How does a binder grip a run of β-strands where small hydrophobic patches lie among acidic and basic side chains? It has to cover the nonpolar surface while finding partners for the polar groups it takes away from water. Here the target is a YceI family protein from Micrococcaceae, and the binder is a nanobody. All the structures and binding effects that follow are computed, and none has been measured.

Target sequence: MTQLDPAYAGTWRFDPGHTRIGFNARHAMVTKVRGAFNEVEGTVHIDAEDMGKCSVEMTVKVASVDTRNADRDQHLRTNDFFDAPKYPNIVFRSTRIDQVDENSFIVNGELTIKETTREIAVPLEFTGVETDPFGNLRAGFEGSRRIDRREYGVSWNKALDSGGVLVSERVLLEFEISAIKDAKGGAGAA

Starting nanobody: QVQLQESGGGLVQAGGSLRLSCAASGIIYEDTIWAWYRQTPGKQRERIAIISITGRKNYVDSVKGRFTISRDDAKNTMYLQMNSLIPEDTAVYYCNLFDFNGHTVSQFWGRGTQVTVSS

Computed backbone of the complex, before any changes:
Amino acid sequence: MTQLDPAYAGTWRFDPGHTRIGFNARHAMVTKVRGAFNEVEGTVHIDAEDMGKCSVEMTVKVASVDTRNADRDQHLRTNDFFDAPKYPNIVFRSTRIDQVDENSFIVNGELTIKETTREIAVPLEFTGVETDPFGNLRAGFEGSRRIDRREYGVSWNKALDSGGVLVSERVLLEFEISAIKDAKGGAGAA
Amino acid sequence: QVQLQESGGGLVQAGGSLRLSCAASGIIYEDTIWAWYRQTPGKQRERIAIISITGRKNYVDSVKGRFTISRDDAKNTMYLQMNSLIPEDTAVYYCNLFDFNGHTVSQFWGRGTQVTVSS
Repeated sequence: MTQLDPAYAGTWRFDPGHTRIGFNARHAMVTKVRGAFNEVEGTVHIDAEDMGKCSVEMTVKVASVDTRNADRDQHLRTNDFFDAPKYPNIVFRSTRIDQVDENSFIVNGELTIKETTREIAVPLEFTGVETDPFGNLRAGFEGSRRIDRREYGVSWNKALDSGGVLVSERVLLEFEISAIKDAKGGAGAA
Repeated sequence: QVQLQESGGGLVQAGGSLRLSCAASGIIYEDTIWAWYRQTPGKQRERIAIISITGRKNYVDSVKGRFTISRDDAKNTMYLQMNSLIPEDTAVYYCNLFDFNGHTVSQFWGRGTQVTVSS
């Protein structure tokens, strides 16, 4: 059983400048559409002795969706998809974190998109920890997981003459997380 | 219930090759993570290779360039091609599978297969 270094205990915050919360979907059954949410906040609590006390929370701003296509981004913000004015945030809150081995974790939690909250298990790989040039203790995590967007009420589509659909219903979520350890209980910047 | 069965282990001379297989029986869903672990007596089990949900492969440094993980989703089978074997590769090799089904996840382990590399 891998144990966590006591130096890592405490509160860590996502660095939004080095964190990507992204997605991939198929458009017209032949093209991948890749996007991300550019405004992200997240907090990790680490207890070095008891994994059951560890937690992760994350919020992204739906309006920050960025697929490098302004018309598509605007459409995603409408009530055809996320309905950003009514549901400005996507939220994840962990319920149980299981350590698989030294570098692998299954983060179970509740994912809320629009008015729907569902439990989801998210595999994350720890990619390392280092002190950065500014003196911050920084940890990396990566992961991915497919979801069915219809389960969260994000169900807009159009049928194609070929028998498929314009926008894939299964969407790959991608996580590249850089987290920085708080120096002292949230006394630093927001 | 999913069961994992490793095969392909055995005795091989240093410098030789082996191909391990891990076949899964039962129903497996589309989103899976497959891995190979190995264990020597008195030591903890070590993950040596993994294929992520997206097909990304990672290896520990001690096997990089010598071992290749792959999978055949049509056969629900994972492989480990082991080349340029050295005595330090002697271990019991275990298959590991995470199967993600909607909002749940299940983990499965094989019983292991012995690989012995003679000098």

Numbering runs sequentially along each chain, without an antibody scheme. At the outset, the binder's Ile33, Ile53, Phe98, Phe100 and Val105 meet a target surface that includes Val100, Ile106, Ala121 and Pro123. The binder's Asp31, Arg47 and Arg56 form salt bridges. Each step mutates the working design, initially this nanobody, and is compared with it.

Q: What happens with Ile53Pro/Phe100Tyr, in CDR2 and CDR3?

A: Predicted affinity falls sharply, and the pair is dropped. Both original side chains touch the target's Pro123 and Arg145, and Phe100 also reaches Ile106 and Ala121. The mutant cannot be placed reliably. Proline may distort its loop, or the tyrosine hydroxyl may suit the nonpolar patch poorly, but the effects cannot be separated.

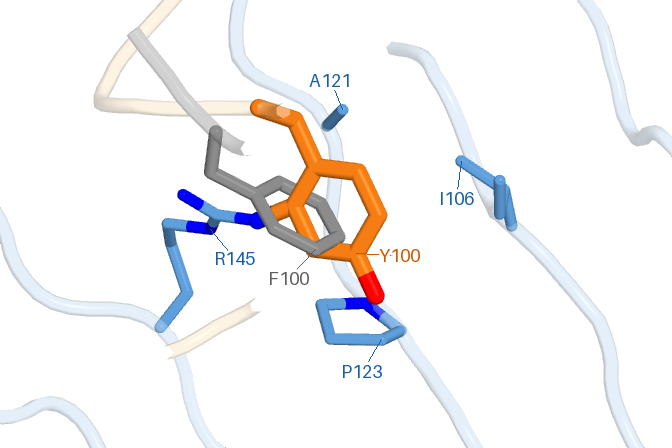
Phe100Tyr beside Ile106, Ala121, Pro123 and Arg145, with the old side chain gray, the new one orange and target residues blue. Here and below, any dashes link polar atoms that lie close in one sampled model; the text counts only contacts that most of the models share.

Q: What does Asp31Asn do in CDR1?

A: Predicted binding is essentially unchanged, so Asp31 stays. The aspartate forms a salt bridge with the target's Arg146. Asparagine instead hydrogen-bonds to that residue's backbone and lies against both it and Arg145. A neutral polar group of similar size apparently serves as well as the charge.

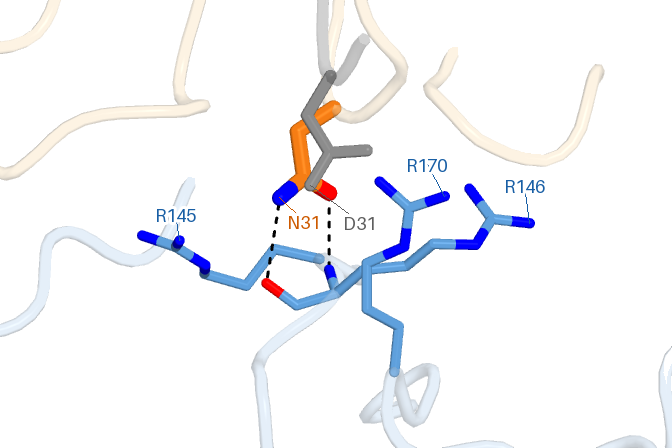
Asp31Asn with the target's Arg145, Arg146 and Arg170.

Q: How does Thr54Asn, in CDR2, fare?

A: It is predicted to boost binding and joins the working design. Threonine simply rests against the target's Leu172. Asn54 contacts the target's Ser144, hydrogen-bonds to it through a backbone group, and forms a hydrogen bond with Glu174. Nearby, the binder's Arg56 gains a salt bridge to Glu176. The amide probably reaches polar partners that threonine leaves unused.

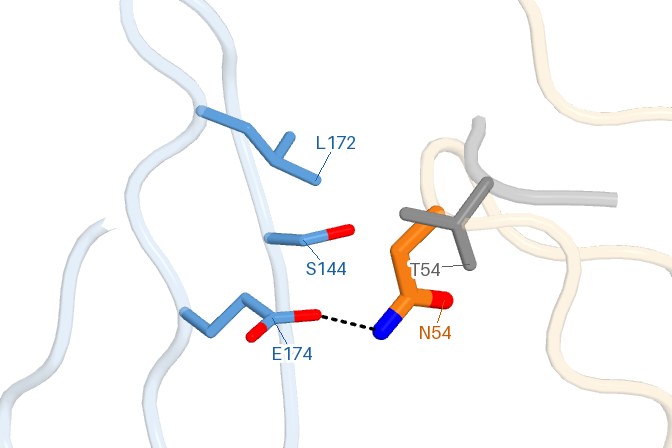
Thr54Asn near the target's Ser144, Leu172 and Glu174.

Q: What follows from Asn54His?

A: Predicted affinity drops steeply, and Asn54 is retained. The bonds to the target's Ser144 and Glu174 give way to a complex with no dependable arrangement. Histidine can hydrogen-bond too, so the bulk or geometry of its ring may be the obstacle.

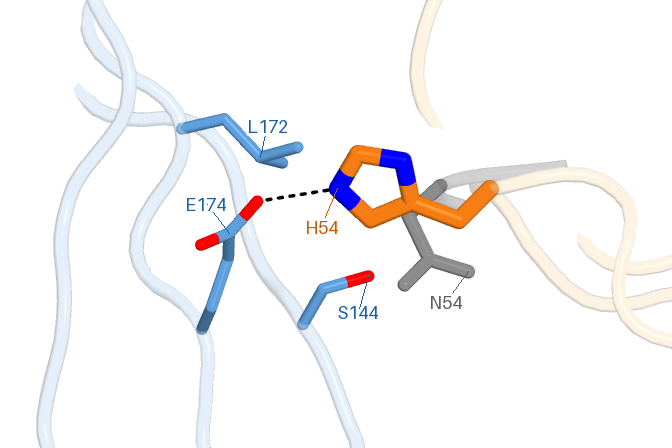
Asn54His alongside the target's Ser144, Leu172 and Glu174.

Q: What is the effect of Asp31Trp?

A: The mutation is predicted to diminish binding greatly and is discarded. In the working design, Asp31 pairs with the target's Arg145 and Arg146 and hydrogen-bonds to the Arg146 backbone. Tryptophan lies against Ser144 and Leu172 instead. The nanobody moves, parting its Ile33 from the target's Pro123 and its Tyr37 from the target's Asp101. The new nonpolar contact seems poor compensation.

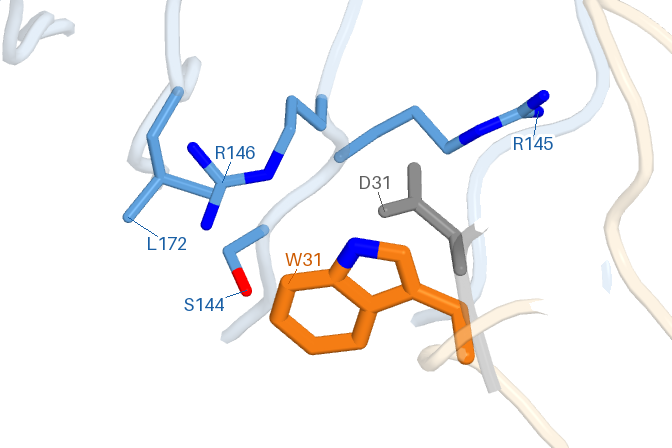
Asp31Trp amid the target's Ser144, Arg145, Arg146 and Leu172.

Q: And Asp31Tyr?

A: Predicted affinity falls a long way, leaving Asp31 in place. Tyrosine touches the target's Arg146 and Leu172 but reproduces none of aspartate's polar bonds. Again the binder is repositioned and loses its Ile33 and Tyr37 contacts. A large ring apparently does not fit the original arrangement.

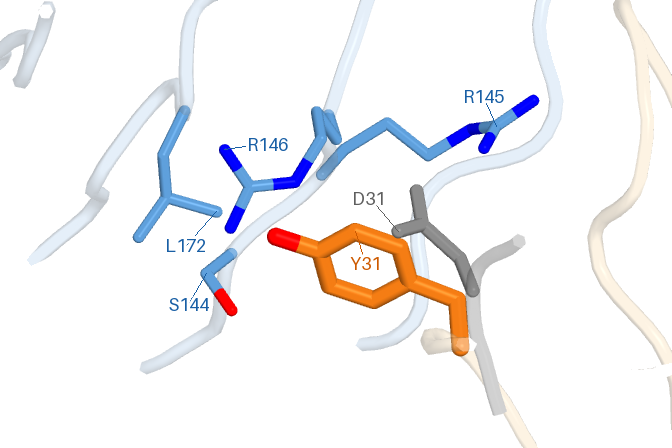
Asp31Tyr among the target's Ser144, Arg145, Arg146 and Leu172.

Q: How does the design respond to Asn54Arg?

A: Binding is predicted to diminish markedly, so asparagine stays. Arginine forms a salt bridge with the target's Glu142 and touches Gly143, giving up Ser144 and Glu174. As the nanobody resettles, its Asp31 loses the bridge to Arg145 and its Ile33 leaves Pro123. Together with histidine, this suggests that position 54 needs a compact side chain.

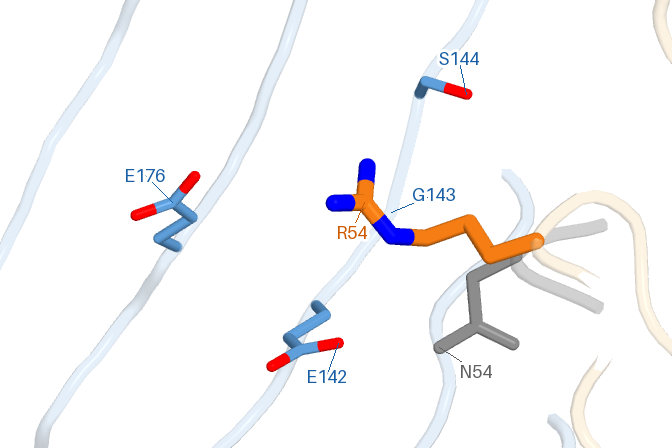
Asn54Arg with the target's Glu142, Gly143, Ser144 and Glu176, the old binder superimposed on the new pose.

Q: What comes of Glu30Asp in CDR1?

A: Predicted affinity rises, and Asp30 is carried forward. Glutamate bridges to the target's Arg146 and Arg170, whereas aspartate keeps only the Arg170 bridge. The contacts do not explain the gain, although a shorter side chain may cost less flexibility to hold in place.

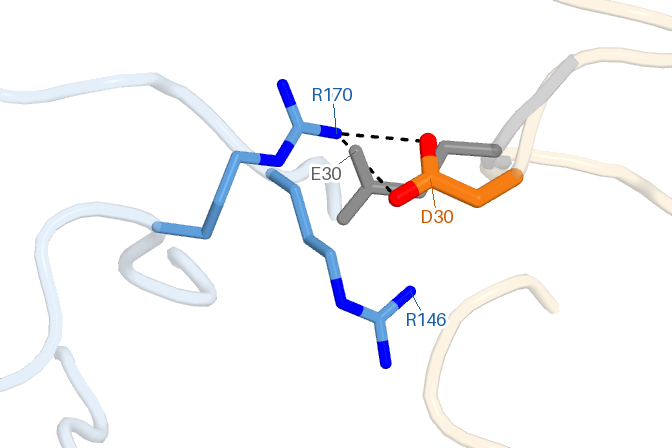
Glu30Asp beside the target's Arg146 and Arg170.

Q: What does Val105Asp do in CDR3?

A: It is predicted to diminish binding severely and is set aside. Valine sits against the target's Ile106, while aspartate only grazes Ile106 and Ala121. The binder also loses the bond from Asn54 to the target's Glu174. A carboxylate is probably costly beside nonpolar residues that cannot replace its water.

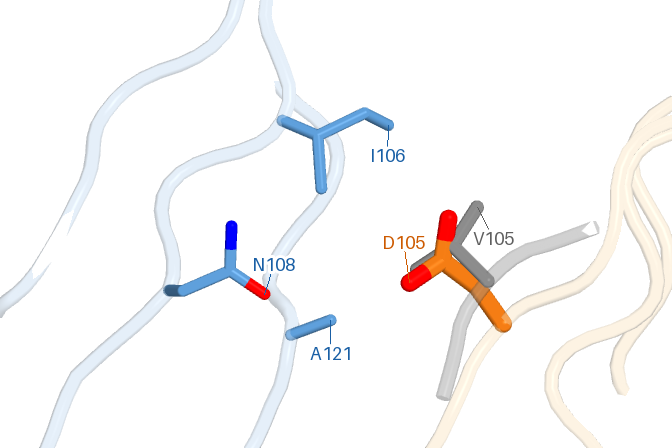
Val105Asp near the target's Ile106, Asn108 and Ala121.

Q: How does Ile33Tyr/His103Tyr, spanning CDR1 and CDR3, turn out?

A: Predicted affinity plunges, and neither mutation is kept. Beforehand, Ile33 touches the target's Pro123, and His103 lies along its Glu119 and Ile120. Afterwards no trustworthy complex emerges. Either larger side chain could crowd the interface, and this step cannot tell which.

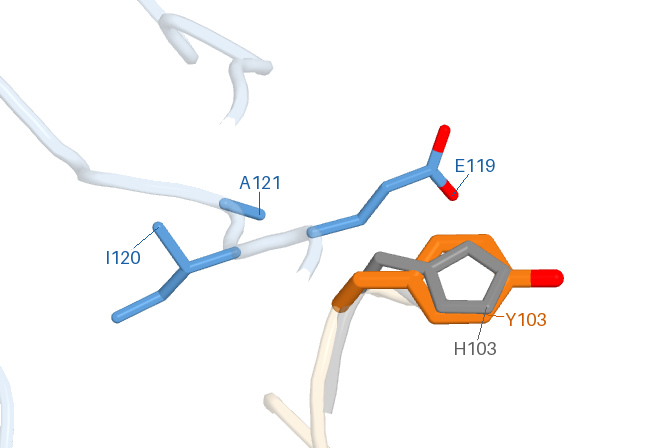
His103Tyr next to the target's Glu119, Ile120 and Ala121.

Q: What about Asn101Thr in CDR3?

A: Predicted affinity falls, so the binder keeps Asn101. Asparagine merely brushes the target's Arg145, and threonine makes no lasting contact. However, the binder's Asp31 loses its bridge to Arg145 and its bond to the Arg146 backbone. The effect may be indirect, with Asn101 helping to position the loops.

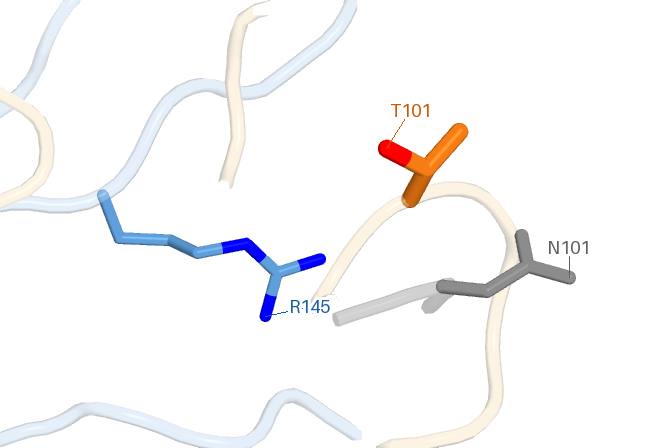
Asn101Thr with the target's Arg145.

Q: What results from Asp31Leu/Ile53Thr?

A: The pair is predicted to diminish binding substantially and is not adopted. Leucine touches the target's Arg145 without any of aspartate's polar bonds. Threonine retains Pro123 but loses isoleucine's contacts with Ser144 and Arg145. The nanobody shifts, and its Asp30 swaps Arg170 for Arg146. Either mutation, or both, could be responsible.

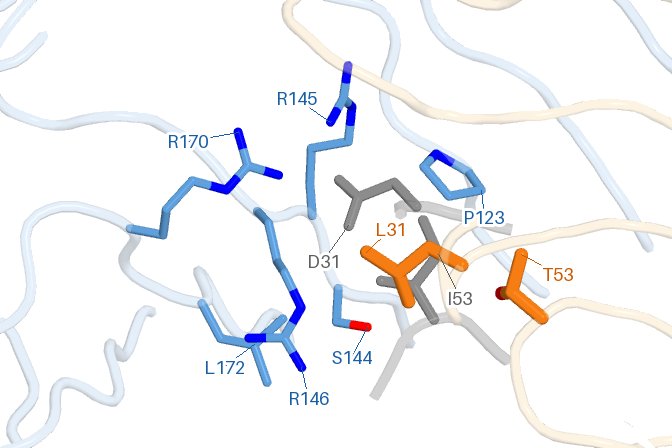
Asp31Leu/Ile53Thr with the target's Pro123, Ser144, Arg145, Arg146, Arg170 and Leu172.

Q: What happens with Asp31Asn/Asn58Arg, in CDR1 and CDR2?

A: Predicted affinity rises, and both mutations enter the working design. Asn31 gives up the salt bridges but preserves the bond to the target's Arg146 backbone, while the binder's Asp30 gains contact with Arg146. Asn58 has no stable partner, whereas Arg58 bridges to the target's Glu142. Since Asp31Asn alone was neutral earlier, Arg58 is the likelier contributor, but it is never tested alone and the background has changed.

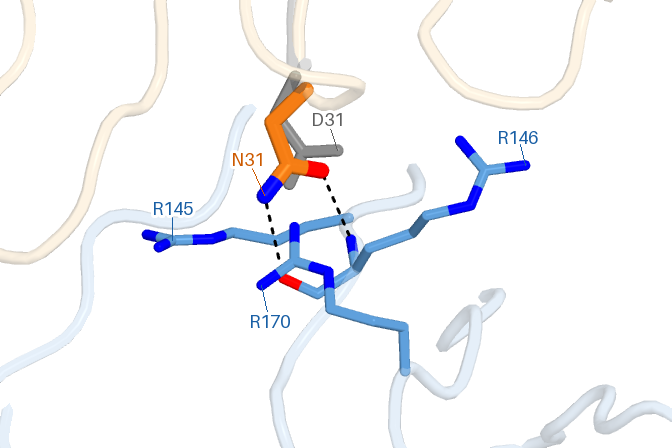
Asp31Asn beside the target's Arg145, Arg146 and Arg170.

Q: What is the effect of Ile53Ser?

A: Predicted affinity declines sharply, and Ile53 remains. Isoleucine lies against the target's Ser144 and Arg145, while serine touches Pro123. The neighboring binder residue Asn54 loses its hold on Ser144, Leu172 and Glu174, despite a new bridge from Arg58 to the target's Glu125. Isoleucine's nonpolar bulk probably helps seat CDR2, which would also fit the steps involving proline and threonine.

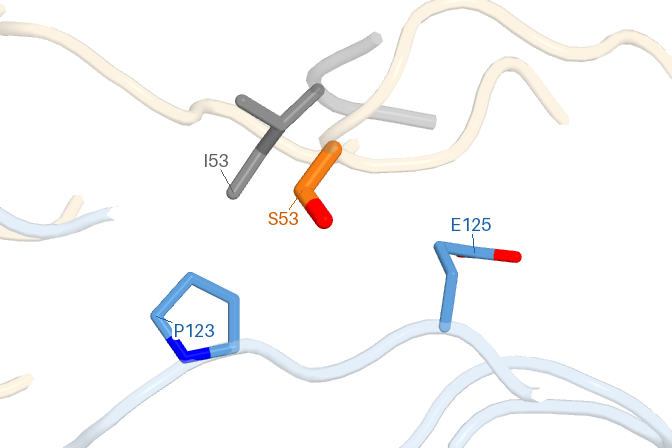
Ile53Ser with the target's Pro123 and Glu125, the old binder overlaid on the new pose.

Q: How does Asn31Trp/Ser52Thr, in CDR1 and CDR2, fare?

A: Binding is predicted to diminish greatly, and the working design stands. Tryptophan trades the Arg146 backbone bond for contact with the target's Ser144, Arg145 and Leu172. Ser52 only skims Ser144, and threonine meets the target's Glu125 instead. The binder moves, its Asp30 leaving Arg146 and its Ile33 leaving Pro123. This resembles the earlier tryptophan result, though Thr52 may contribute.

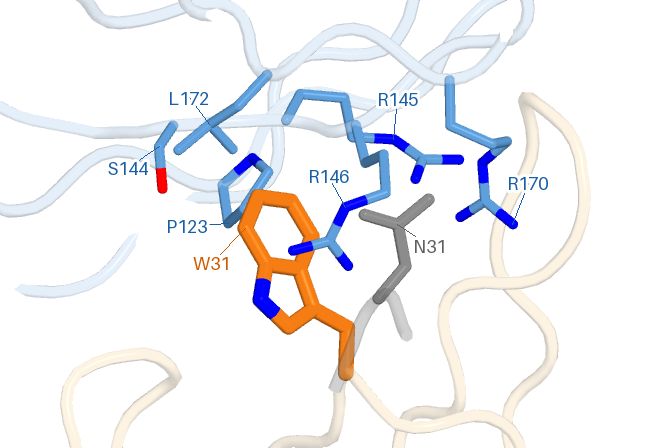
Asn31Trp among the target's Pro123, Ser144, Arg145, Arg146, Arg170 and Leu172.

The best design overall carries Glu30Asp/Asp31Asn/Thr54Asn/Asn58Arg. Its predicted affinity is far above that of the starting nanobody, and its interface is modelled with confidence.

Final nanobody: QVQLQESGGGLVQAGGSLRLSCAASGIIYDNTIWAWYRQTPGKQRERIAIISINGRKRYVDSVKGRFTISRDDAKNTMYLQMNSLIPEDTAVYYCNLFDFNGHTVSQFWGRGTQVTVSS

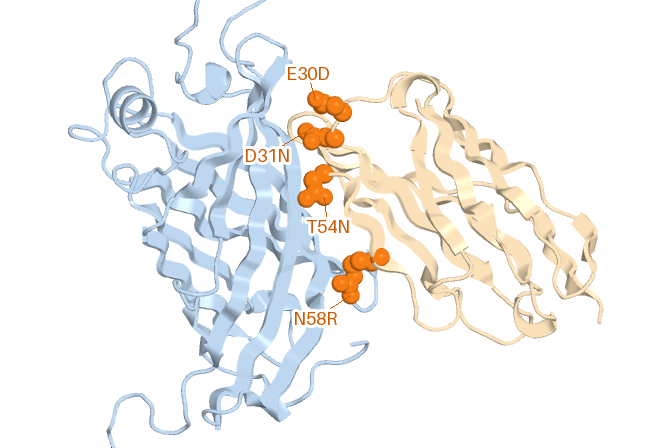
The whole final complex, with the target pale blue, the binder pale orange and the side chains that differ from the start as orange spheres.

The predictions favor a binder that covers the target's Val100, Ile106, Ala121 and Pro123 with nonpolar side chains, here Ile33, Phe98, Phe100 and Val105, and sets Ile53 against Ser144 and Arg145. Around this core they favor compact polar residues: Asp30 for the target's Arg170, Asp or Asn at 31 for the Arg146 backbone, and Asn54 for Ser144 and Glu174. The binder's Arg56 and Arg58 meet the acidic patch at Glu142 and Glu176. Its framework residues Tyr37 and Arg47, never mutated here, hold the target's Asp101, with Arg47 also reaching Ser104 and Glu125.

The predictions argue against large aromatics at binder position 31, histidine or arginine at 54, serine at 53, aspartate at 105 and threonine at 101. A new salt bridge or hydrophobic contact is unlikely to help if making it pulls the nanobody off the contacts it already has.